# Shaping a nanobody against UPF0235 protein DRQ04_00630

The starting design is a 118-residue nanobody that sits against strands and helices of its target, UPF0235 protein DRQ04_00630, using all three binding loops (CDRs).

Target sequence: MESVIRFRVKPGAGRNRVLGVDELGIVHVEIKEPPQKGKANRELIRFLARLTGIDREKIRIKSGLTSRDKRIAFEGADRETVLSRIIG

Starting nanobody: QVQLQESGGGLVQAGGSLRLSCAASGSTLRRLEEGWYRQAPGKEREFVAAIQGRNFTDYADSVKGRFTISRDNAKNTVYLQMNSLKPEDTAVYYCAVLLYSLGPYEYWGQGTQVTVSS

Predicted complex (target, then binder):
């Protein structure tokens, strides 16, 4: 099974942080790495893997590789489980 | 409302250790992030360590490998274990909490003094 969650990403921040989930179900995050050369995307996947406990290879950006608005797929967990791990 | 109370500060020799505690009371809302910041005289408050979600920890470069953040959810308490302390670690240490909400909220403790003598 696979769940897809929308993220709004602010790259080049002081550190990696989850800021919350808005009324549209979009998870807002800050990522310390800059957007250039895929650095923010790689760091985002690393951050989500550590936060959720889901292996990095099971987390993929489905859309928005060059956009702050991203759809990210998580293999092996439903949406509620992923969100509960992200927001605690 | 959340109230935060730091404890465990004090005077310690360089190379020594201290454990700071931050007890939270007044609210049981989910915590998005719990963390420690510090402020030395004449300097801006700076990030030290944070814990987010189930097990994500983050540290300032200056304390990596020496400090460890942890929490005990049953006691609503966050800890900062500080090892191999240096005079440069001298500061007032503040705990801070970001609660789950539609807008970001941060709550701060009153601070606890840590003084590291050479």
């Amino acid at each position: 099974m696979e769940s897809v969650i929308r993220f709004r990403v602010k790259p080049g921040a002081g550190r990696n942080r989850v800021l919350g989930v808005d009324e549209l179900g979009i998870v807002h995050v800050e990522i310390k790495e800059p957007p250039q050369k895929g650095k923010a995307n790689r760091e985002l996947i690393r951050f989500l893997a550590r936060l959720t406990g889901i292996d990095r290879e099971k987390i993929r950006i489905k859309s928005g590789l060059t956009s702050r608005d991203k759809r990210i797929a998580f293999e092996g967990a439903d949406r509620e489980t992923v969100l509960s791990r992200i927001i605690g | 409302q959340v109230q935060l109370q730091e404890s465990g500060g004090g005077l310690v020799q360089a190379g020594g250790s201290l454990r700071l505690s931050c007890a939270a009371s007044g609210s049981t809302l989910r915590r998005l992030e719990e963390g420690w910041y510090r402020q030395a005289p004449g300097k801006e408050r700076e990030f030290v360590a944070a814990i987010q979600g189930r097990n994500f920890t983050d540290y300032a470069d200056s304390v990596k490998g020496r400090f460890t953040i942890s929490r005990d959810n049953a006691k609503n308490t966050v800890y900062l274990q500080m090892n191999s302390l240096k005079p440069e670690d001298t500061a007032v240490y503040y705990c801070a909490v970001l609660l789950y909400s539609l807008g970001p909220y941060e709550y701060w403790g009153q601070g606890t003094q840590v003084t590291v003598s050479s």

Numbering is sequential along each chain, not an antibody scheme. The binder's Glu33, Tyr37, Phe47 and Glu106 gather around target Arg15 and Arg17. In CDR2, Gln52 hydrogen-bonds to the target backbone, while Phe56 rests on the target helix bearing Phe47, Arg50 and Leu51. Binder Leu32 and Tyr100 lean on target Ile87.

All structures here are computed, and each effect comes from comparing modelled interfaces, not from measurement. Every step makes substitutions in the current lead, the best binder so far.

## Step 1

Were the binder to carry Arg30 to Leu and Glu33 to Leu, how would it fare?

Prediction: Likely worse than the starting design, which remains the lead. Binder Glu33 forms salt bridges with target Arg15 and Arg17, whereas Arg30 only grazes the target. The variant has no reliable placement, but losing the acid beside two arginines is a plausible cost.

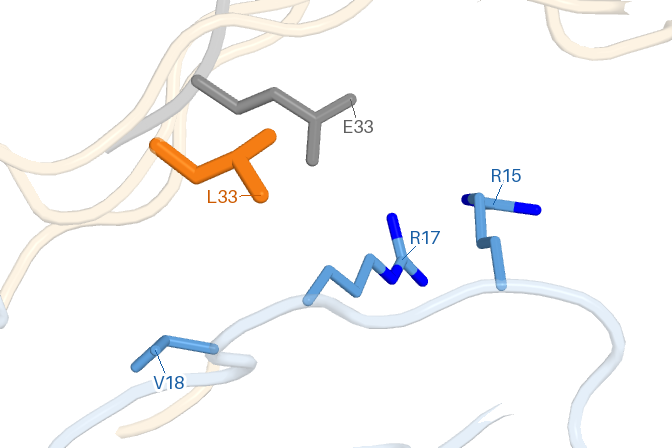
Glu33 to Leu near target Arg15, Arg17 and Val18, with the old side chain gray, the new one orange and target residues blue. These views use one predicted model apiece and draw its polar contacts as dashes; some don't hold up in repeat predictions, and the text doesn't count them.

## Step 2

Do Gln52 to Ile and Asn55 to Leu make the binder stick better?

Prediction: No, they weaken binding, and neither is kept. Binder Gln52 hydrogen-bonds to the backbone of target Asn16 and Val18, while Asn55 just brushes target Arg50. How the variant sits is uncertain, but an isoleucine side chain cannot supply those bonds, which may explain the decline.

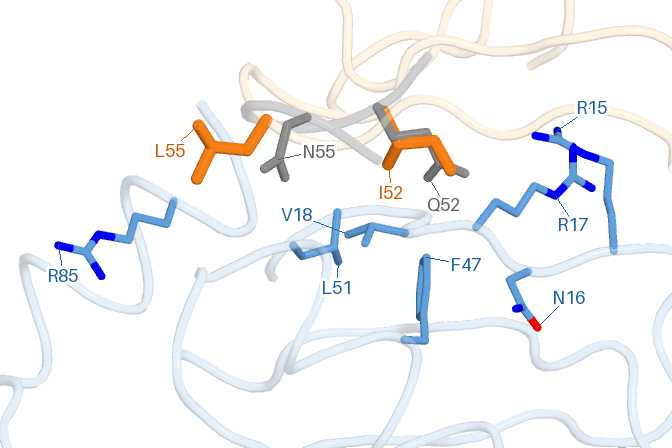
Gln52 to Ile and Asn55 to Leu, with target Asn16, Val18, Phe47 and Leu51.

## Step 3

Does a variant with Arg54 to Gln and Leu98 to Trp gain or lose affinity?

Prediction: It loses affinity and is set aside. Glutamine removes a positive charge near target Arg85, which ought to help, while tryptophan adds bulk where leucine skims target Arg17 and Val18. Without a dependable model of the complex, the cause stays open.

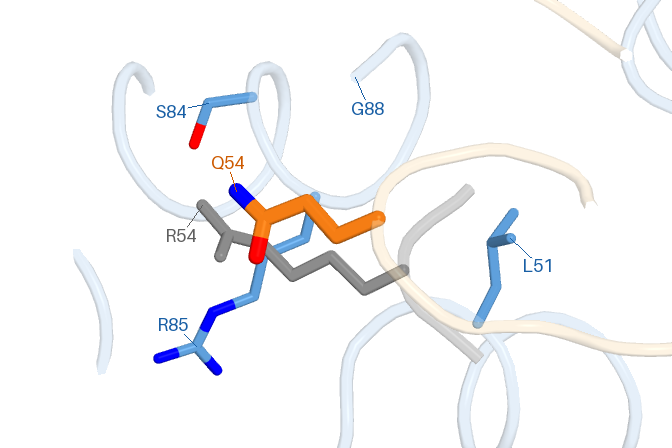
Arg54 to Gln, with target Leu51, Ser84, Arg85 and Gly88.

## Step 4

True or false: Arg30 to Asn with Leu102 to Met strengthens binding?

Prediction: False; binding is essentially unchanged, and the lead stays. Both binder positions are peripheral here. Asn30 grazes target Ile87 much as arginine does, and Met102 gives up only a faint contact with target Val21.

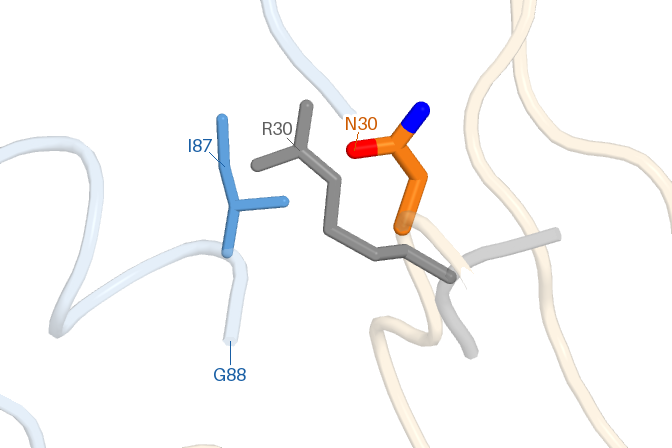
Arg30 to Asn, with target Ile87 and Gly88.

## Step 5

How would a binder with Tyr100 to Trp and Glu106 to Tyr compare with the current lead?

Prediction: Likely far better, and it becomes the lead. Where Tyr100 leans on target Ile87, Trp100 lies across target Leu19, Gly20, Asp22 and His28. Glycine leaves a strand's surface open, which may suit a broad ring. Tyr106 trades a salt bridge with target Arg17 for packing against it and hydrogen bonds to target Arg15 and Arg17. Binder Leu98 and Pro104 also settle onto target Leu19. The two substitutions share the credit in unknown proportion.

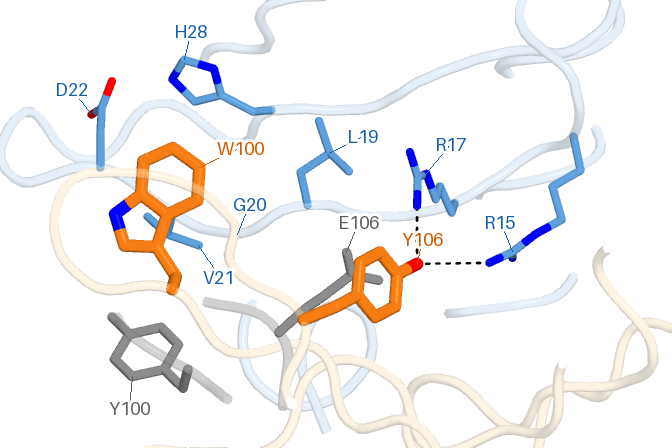
Tyr100 to Trp and Glu106 to Tyr, with the old binder laid onto the new pose beside target Arg15, Arg17, Leu19, Gly20, Asp22 and His28.

## Step 6

Would Leu32 to Asp and Phe56 to Tyr tighten binding?

Prediction: No, they make it far worse, and the pair is dropped. Leu32 lies against target Gly20 and Ile87, and Phe56 against the target helix. The new arrangement is unresolved, but tyrosine preserves the ring, so a charge in the nonpolar site of binder position 32 is the likelier problem.

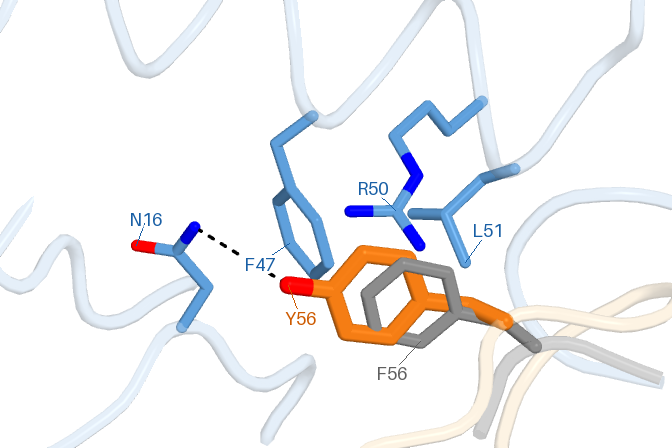
Phe56 to Tyr, with target Asn16, Phe47, Arg50 and Leu51.

## Step 7

Is affinity gained or lost with Leu32 to Ile and Phe56 to Asn?

Prediction: It is lost, so the lead stands. Ile32 keeps leucine's contacts and adds target Val18 and Leu19. Asn56 hydrogen-bonds to target Arg50 but leaves target Phe47, and binder Gln52 loses its bond to target Asn16. The new contacts may not repay the loss of aromatic packing.

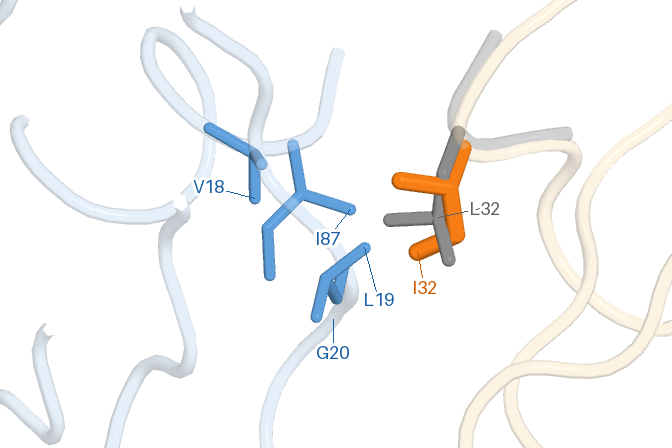
Leu32 to Ile, with target Val18, Leu19, Gly20 and Ile87.

## Step 8

True or false: Gly53 to Arg, Leu98 to Phe and Tyr106 to Gly together strengthen binding?

Prediction: False; binding gets much weaker, and none is retained. The variant cannot be placed with confidence. Arginine might crowd target residues 85 to 88, phenylalanine might fit target Leu19 less well, and glycine cannot make tyrosine's hydrogen bonds to target Arg15 and Arg17.

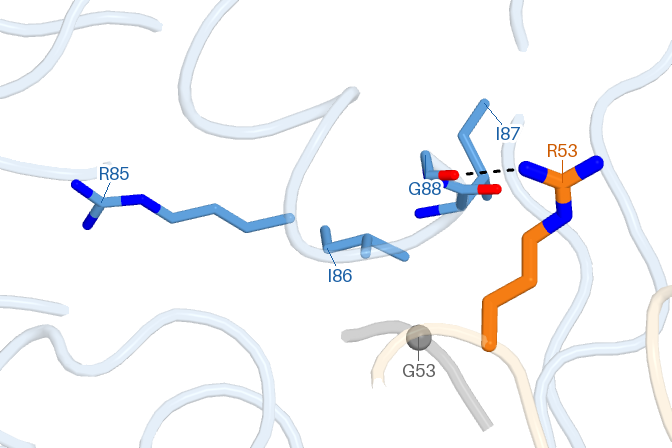
Gly53 to Arg, with target Arg85, Ile86, Ile87 and Gly88.

## Step 9

Were the binder to carry Leu98 to Thr and Tyr106 to Asn, how would it fare?

Prediction: Likely far worse than the current lead, which stays. Leu98 rests on target Leu19, and Tyr106 engages target Arg15 and Arg17. The shorter, polar replacements may fail to reach these partners, though no trustworthy structure emerges to confirm it.

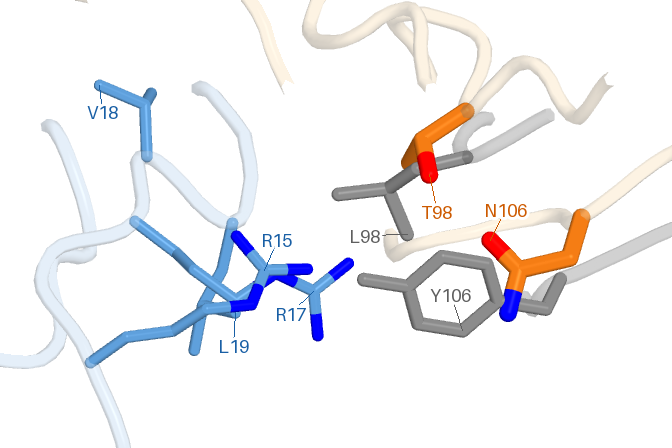
Leu98 to Thr and Tyr106 to Asn, with target Arg15, Arg17, Val18 and Leu19.

## Step 10

Do Arg30 to Ser and Trp100 to Phe help the binder hold on?

Prediction: No, binding is much worse, and both are discarded. In the lead, Arg30 presses on target Ile87 and hydrogen-bonds to the backbone of target Gly88; serine only skims the former. Phe100 covers target Gly20 and Val21 but lacks tryptophan's contacts with target Leu19, Asp22 and His28. Binder Leu98 and Tyr106 lose packing too, suggesting that CDR3 loosens more widely.

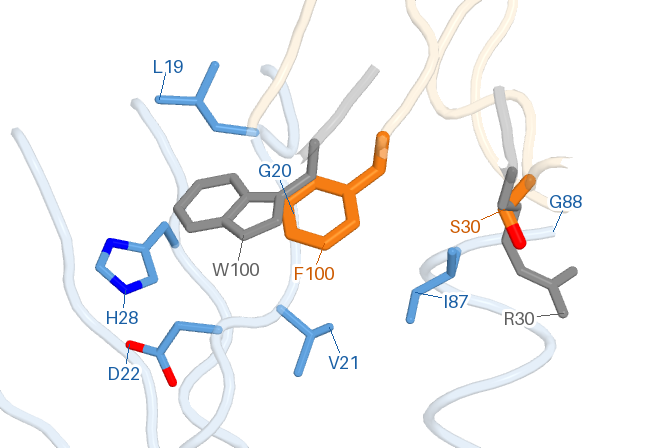
Arg30 to Ser and Trp100 to Phe, with target Leu19, Gly20, Asp22, His28, Ile87 and Gly88.

## Step 11

Does the binder gain or lose affinity with Phe56 to Tyr and Tyr105 to Lys?

Prediction: It gains affinity, and both carry forward. Tyr56 meets target Phe47, Arg50 and Leu51 just as phenylalanine does, and binder position 105 has no lasting contact before or after. The contacts do not explain this gain.

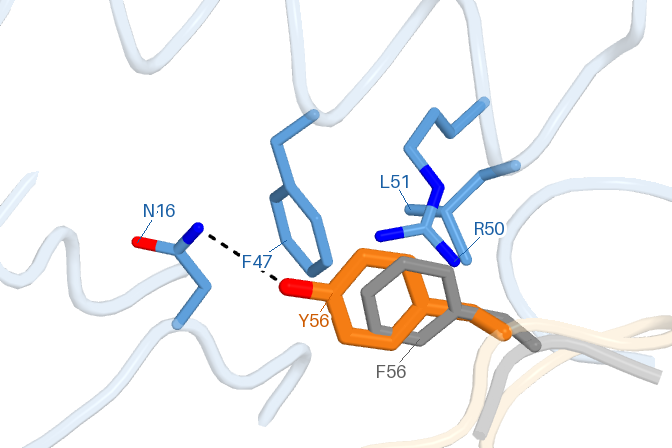
Phe56 to Tyr beside target Asn16, Phe47, Arg50 and Leu51.

## Step 12

True or false: Arg30 to His with Leu99 to Val strengthens binding?

Prediction: True, binding improves, and this is the new lead. His30 retains arginine's packing on target Ile87 and Gly88 and its hydrogen bond to the latter's backbone, then adds one to the backbone of target Ile87. That may help, although an indirect effect of Val99, which like leucine makes no steady contact, is also possible.

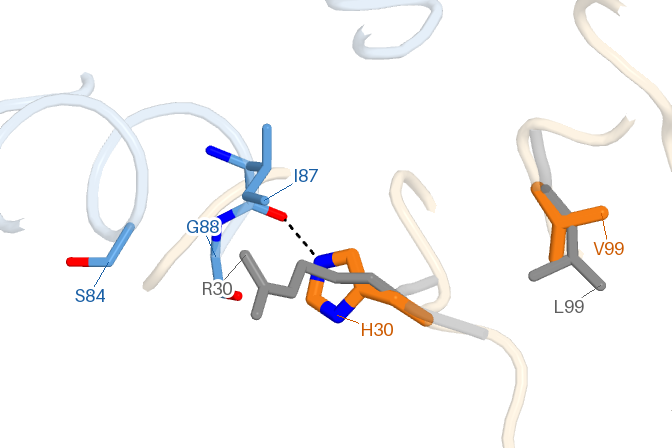
Arg30 to His and Leu99 to Val, with target Ser84, Ile87 and Gly88.

## Step 13

How would the binder fare with Leu32 to Phe, Tyr56 to Phe and Asp58 to Thr?

Prediction: Likely on par with the current lead, which is kept. Phe32 adds contacts with target Leu19 and Val21, Phe56 holds the same helix residues, and Thr58 loses a light touch on target Arg15 and Asn16. Binder His30 and Gln52 each lose a hydrogen bond, so gains and losses may cancel.

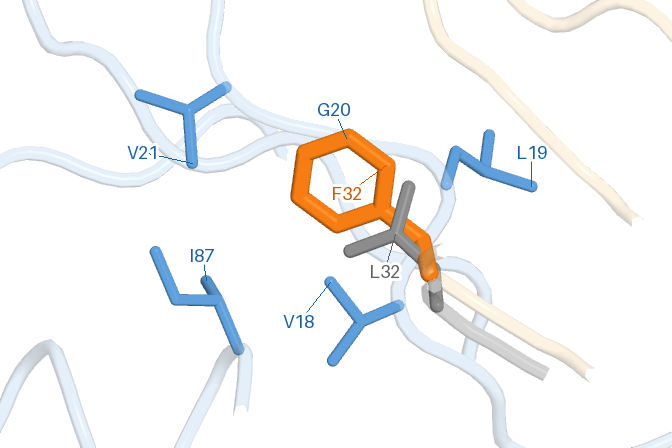
Leu32 to Phe, with target Leu19, Gly20, Val21 and Ile87.

## Step 14

Do Tyr56 to Asp and Pro104 to Ile make the binder stick better?

Prediction: No, they make binding far worse and are left behind. The variant's position is uncertain. Aspartate removes the ring lying on the target helix, and replacing the proline that meets target Leu19 could make CDR3 less rigid; either may contribute.

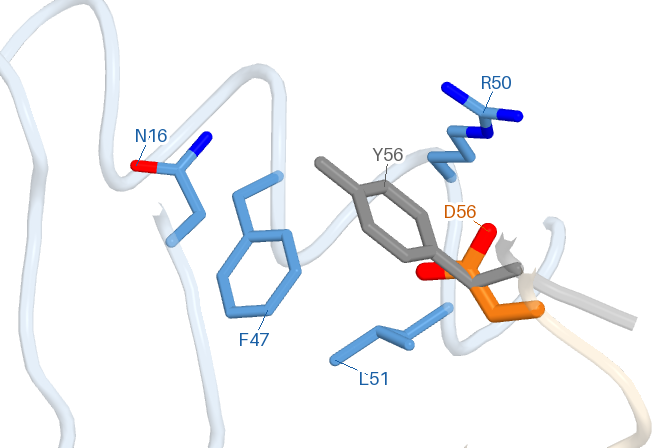
Tyr56 to Asp, with target Asn16, Phe47, Arg50 and Leu51.

## Step 15

Does a variant with Leu32 to Phe, Glu34 to Lys and Arg54 to Ile gain or lose affinity?

Prediction: It gains affinity and takes the lead. Phe32 extends leucine's contacts to target Val18 and Val21, and Lys34 newly grazes target Ile87. Ile54 removes the like charge beside target Arg85, nestles against it and target Thr52, and forms backbone-to-backbone hydrogen bonds with target Leu51 and Arg85.

Elsewhere, binder Tyr56 gains a hydrogen bond to target Asn16 and binder Asp58 a salt bridge with target Arg15, while binder His30 and Tyr106 lose some hydrogen bonding. The closer fit at position 54 is a plausible contributor, but no substitution is isolated.

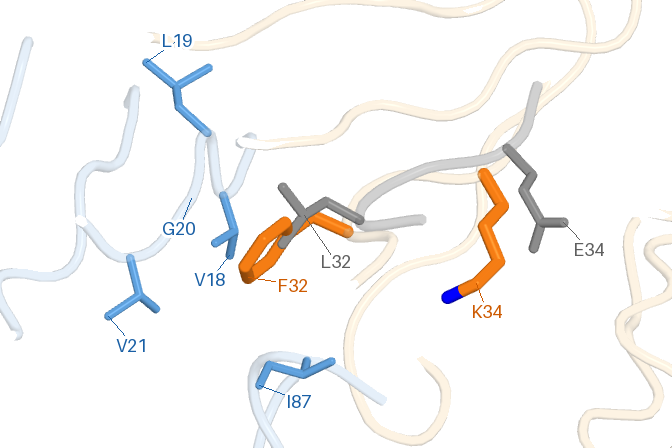
Leu32 to Phe and Glu34 to Lys, with target Val18, Gly20, Val21 and Ile87.

## Step 16

True or false: Tyr56 to Asp with Trp100 to Tyr strengthens binding?

Prediction: False; binding gets weaker, and the lead holds. Asp56 gains a salt bridge with target Arg50 but loses target Asn16 and Leu51, while Tyr100 falls short of target His28. Binder Asp58 also loses its salt bridge. The new charge pair apparently cannot offset these losses.

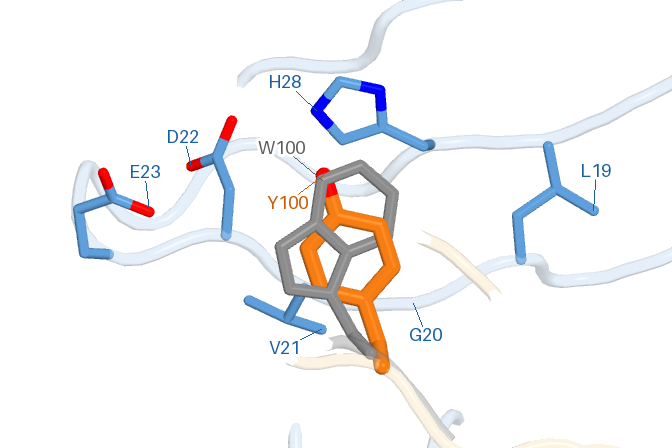
Trp100 to Tyr, with target Leu19, Gly20, Val21, Asp22 and His28.

## Step 17

Were the binder to carry Gly53 to Ser and Pro104 to Gly, how would it fare?

Prediction: Likely far worse, and neither is adopted. Ser53, like glycine, touches the target only lightly, but neighbouring Ile54 loses its backbone bond with target Leu51. Gly104 gives up proline's packing on target Leu19. Both substitutions alter backbone flexibility, so changed loop shapes may be responsible.

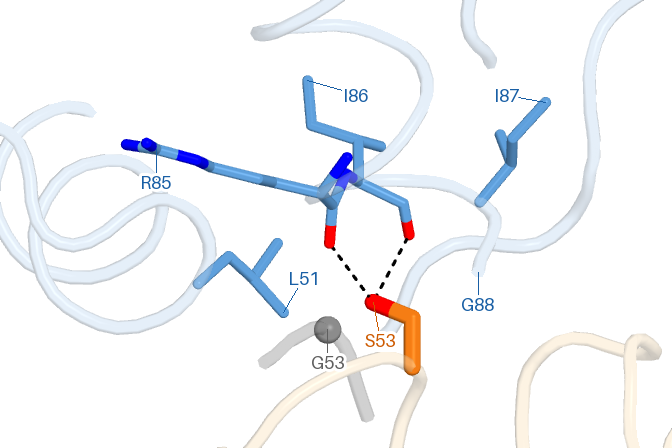
Gly53 to Ser, with target Leu51, Arg85, Ile86, Ile87 and Gly88.

## What does this target want from a binder?

The best design is the lead from step 15, predicted to bind far better than the start. It carries His30, Phe32, Lys34, Ile54, Tyr56, Val99, Trp100, Lys105 and Tyr106.

Final nanobody: QVQLQESGGGLVQAGGSLRLSCAASGSTLHRFEKGWYRQAPGKEREFVAAIQGINYTDYADSVKGRFTISRDNAKNTVYLQMNSLKPEDTAVYYCAVLVWSLGPKYYWGQGTQVTVSS

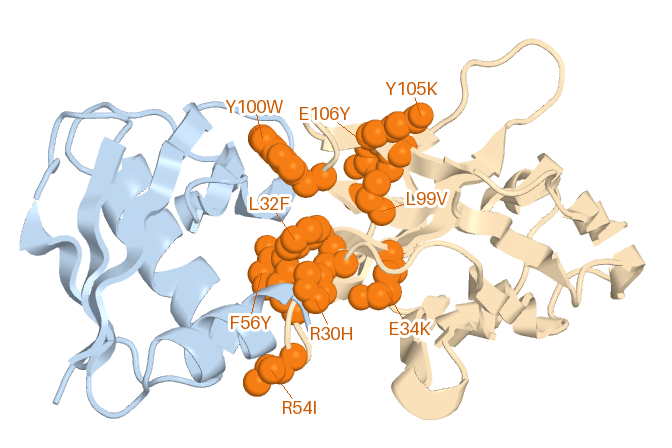
The final complex, with the target pale blue, the binder pale orange and side chains that differ from the start as orange spheres.

Because the substitutions come in groups, preferences at single positions are inferences. The predictions favor broad nonpolar cover of the target strand from Val18 to Asp22, supplied by binder Trp100, Leu98, Pro104 and a hydrophobic residue at 32. Against the target helices, they favor an aromatic ring at binder position 56, isoleucine at 54 and histidine at 30. Around target Arg15 and Arg17, they favor acids and hydrogen-bonding rings, namely binder Glu33, Asp58, Tyr37 and Tyr106, with binder Gln52 holding the nearby backbone.

The predictions argue against smaller rings at binder position 100, a charge at 32, small polar residues at 56, short side chains at 106, and hydrophobic replacements at 33 or 52. They also favor leaving the binder's Gly53, Leu98 and Pro104 as they are.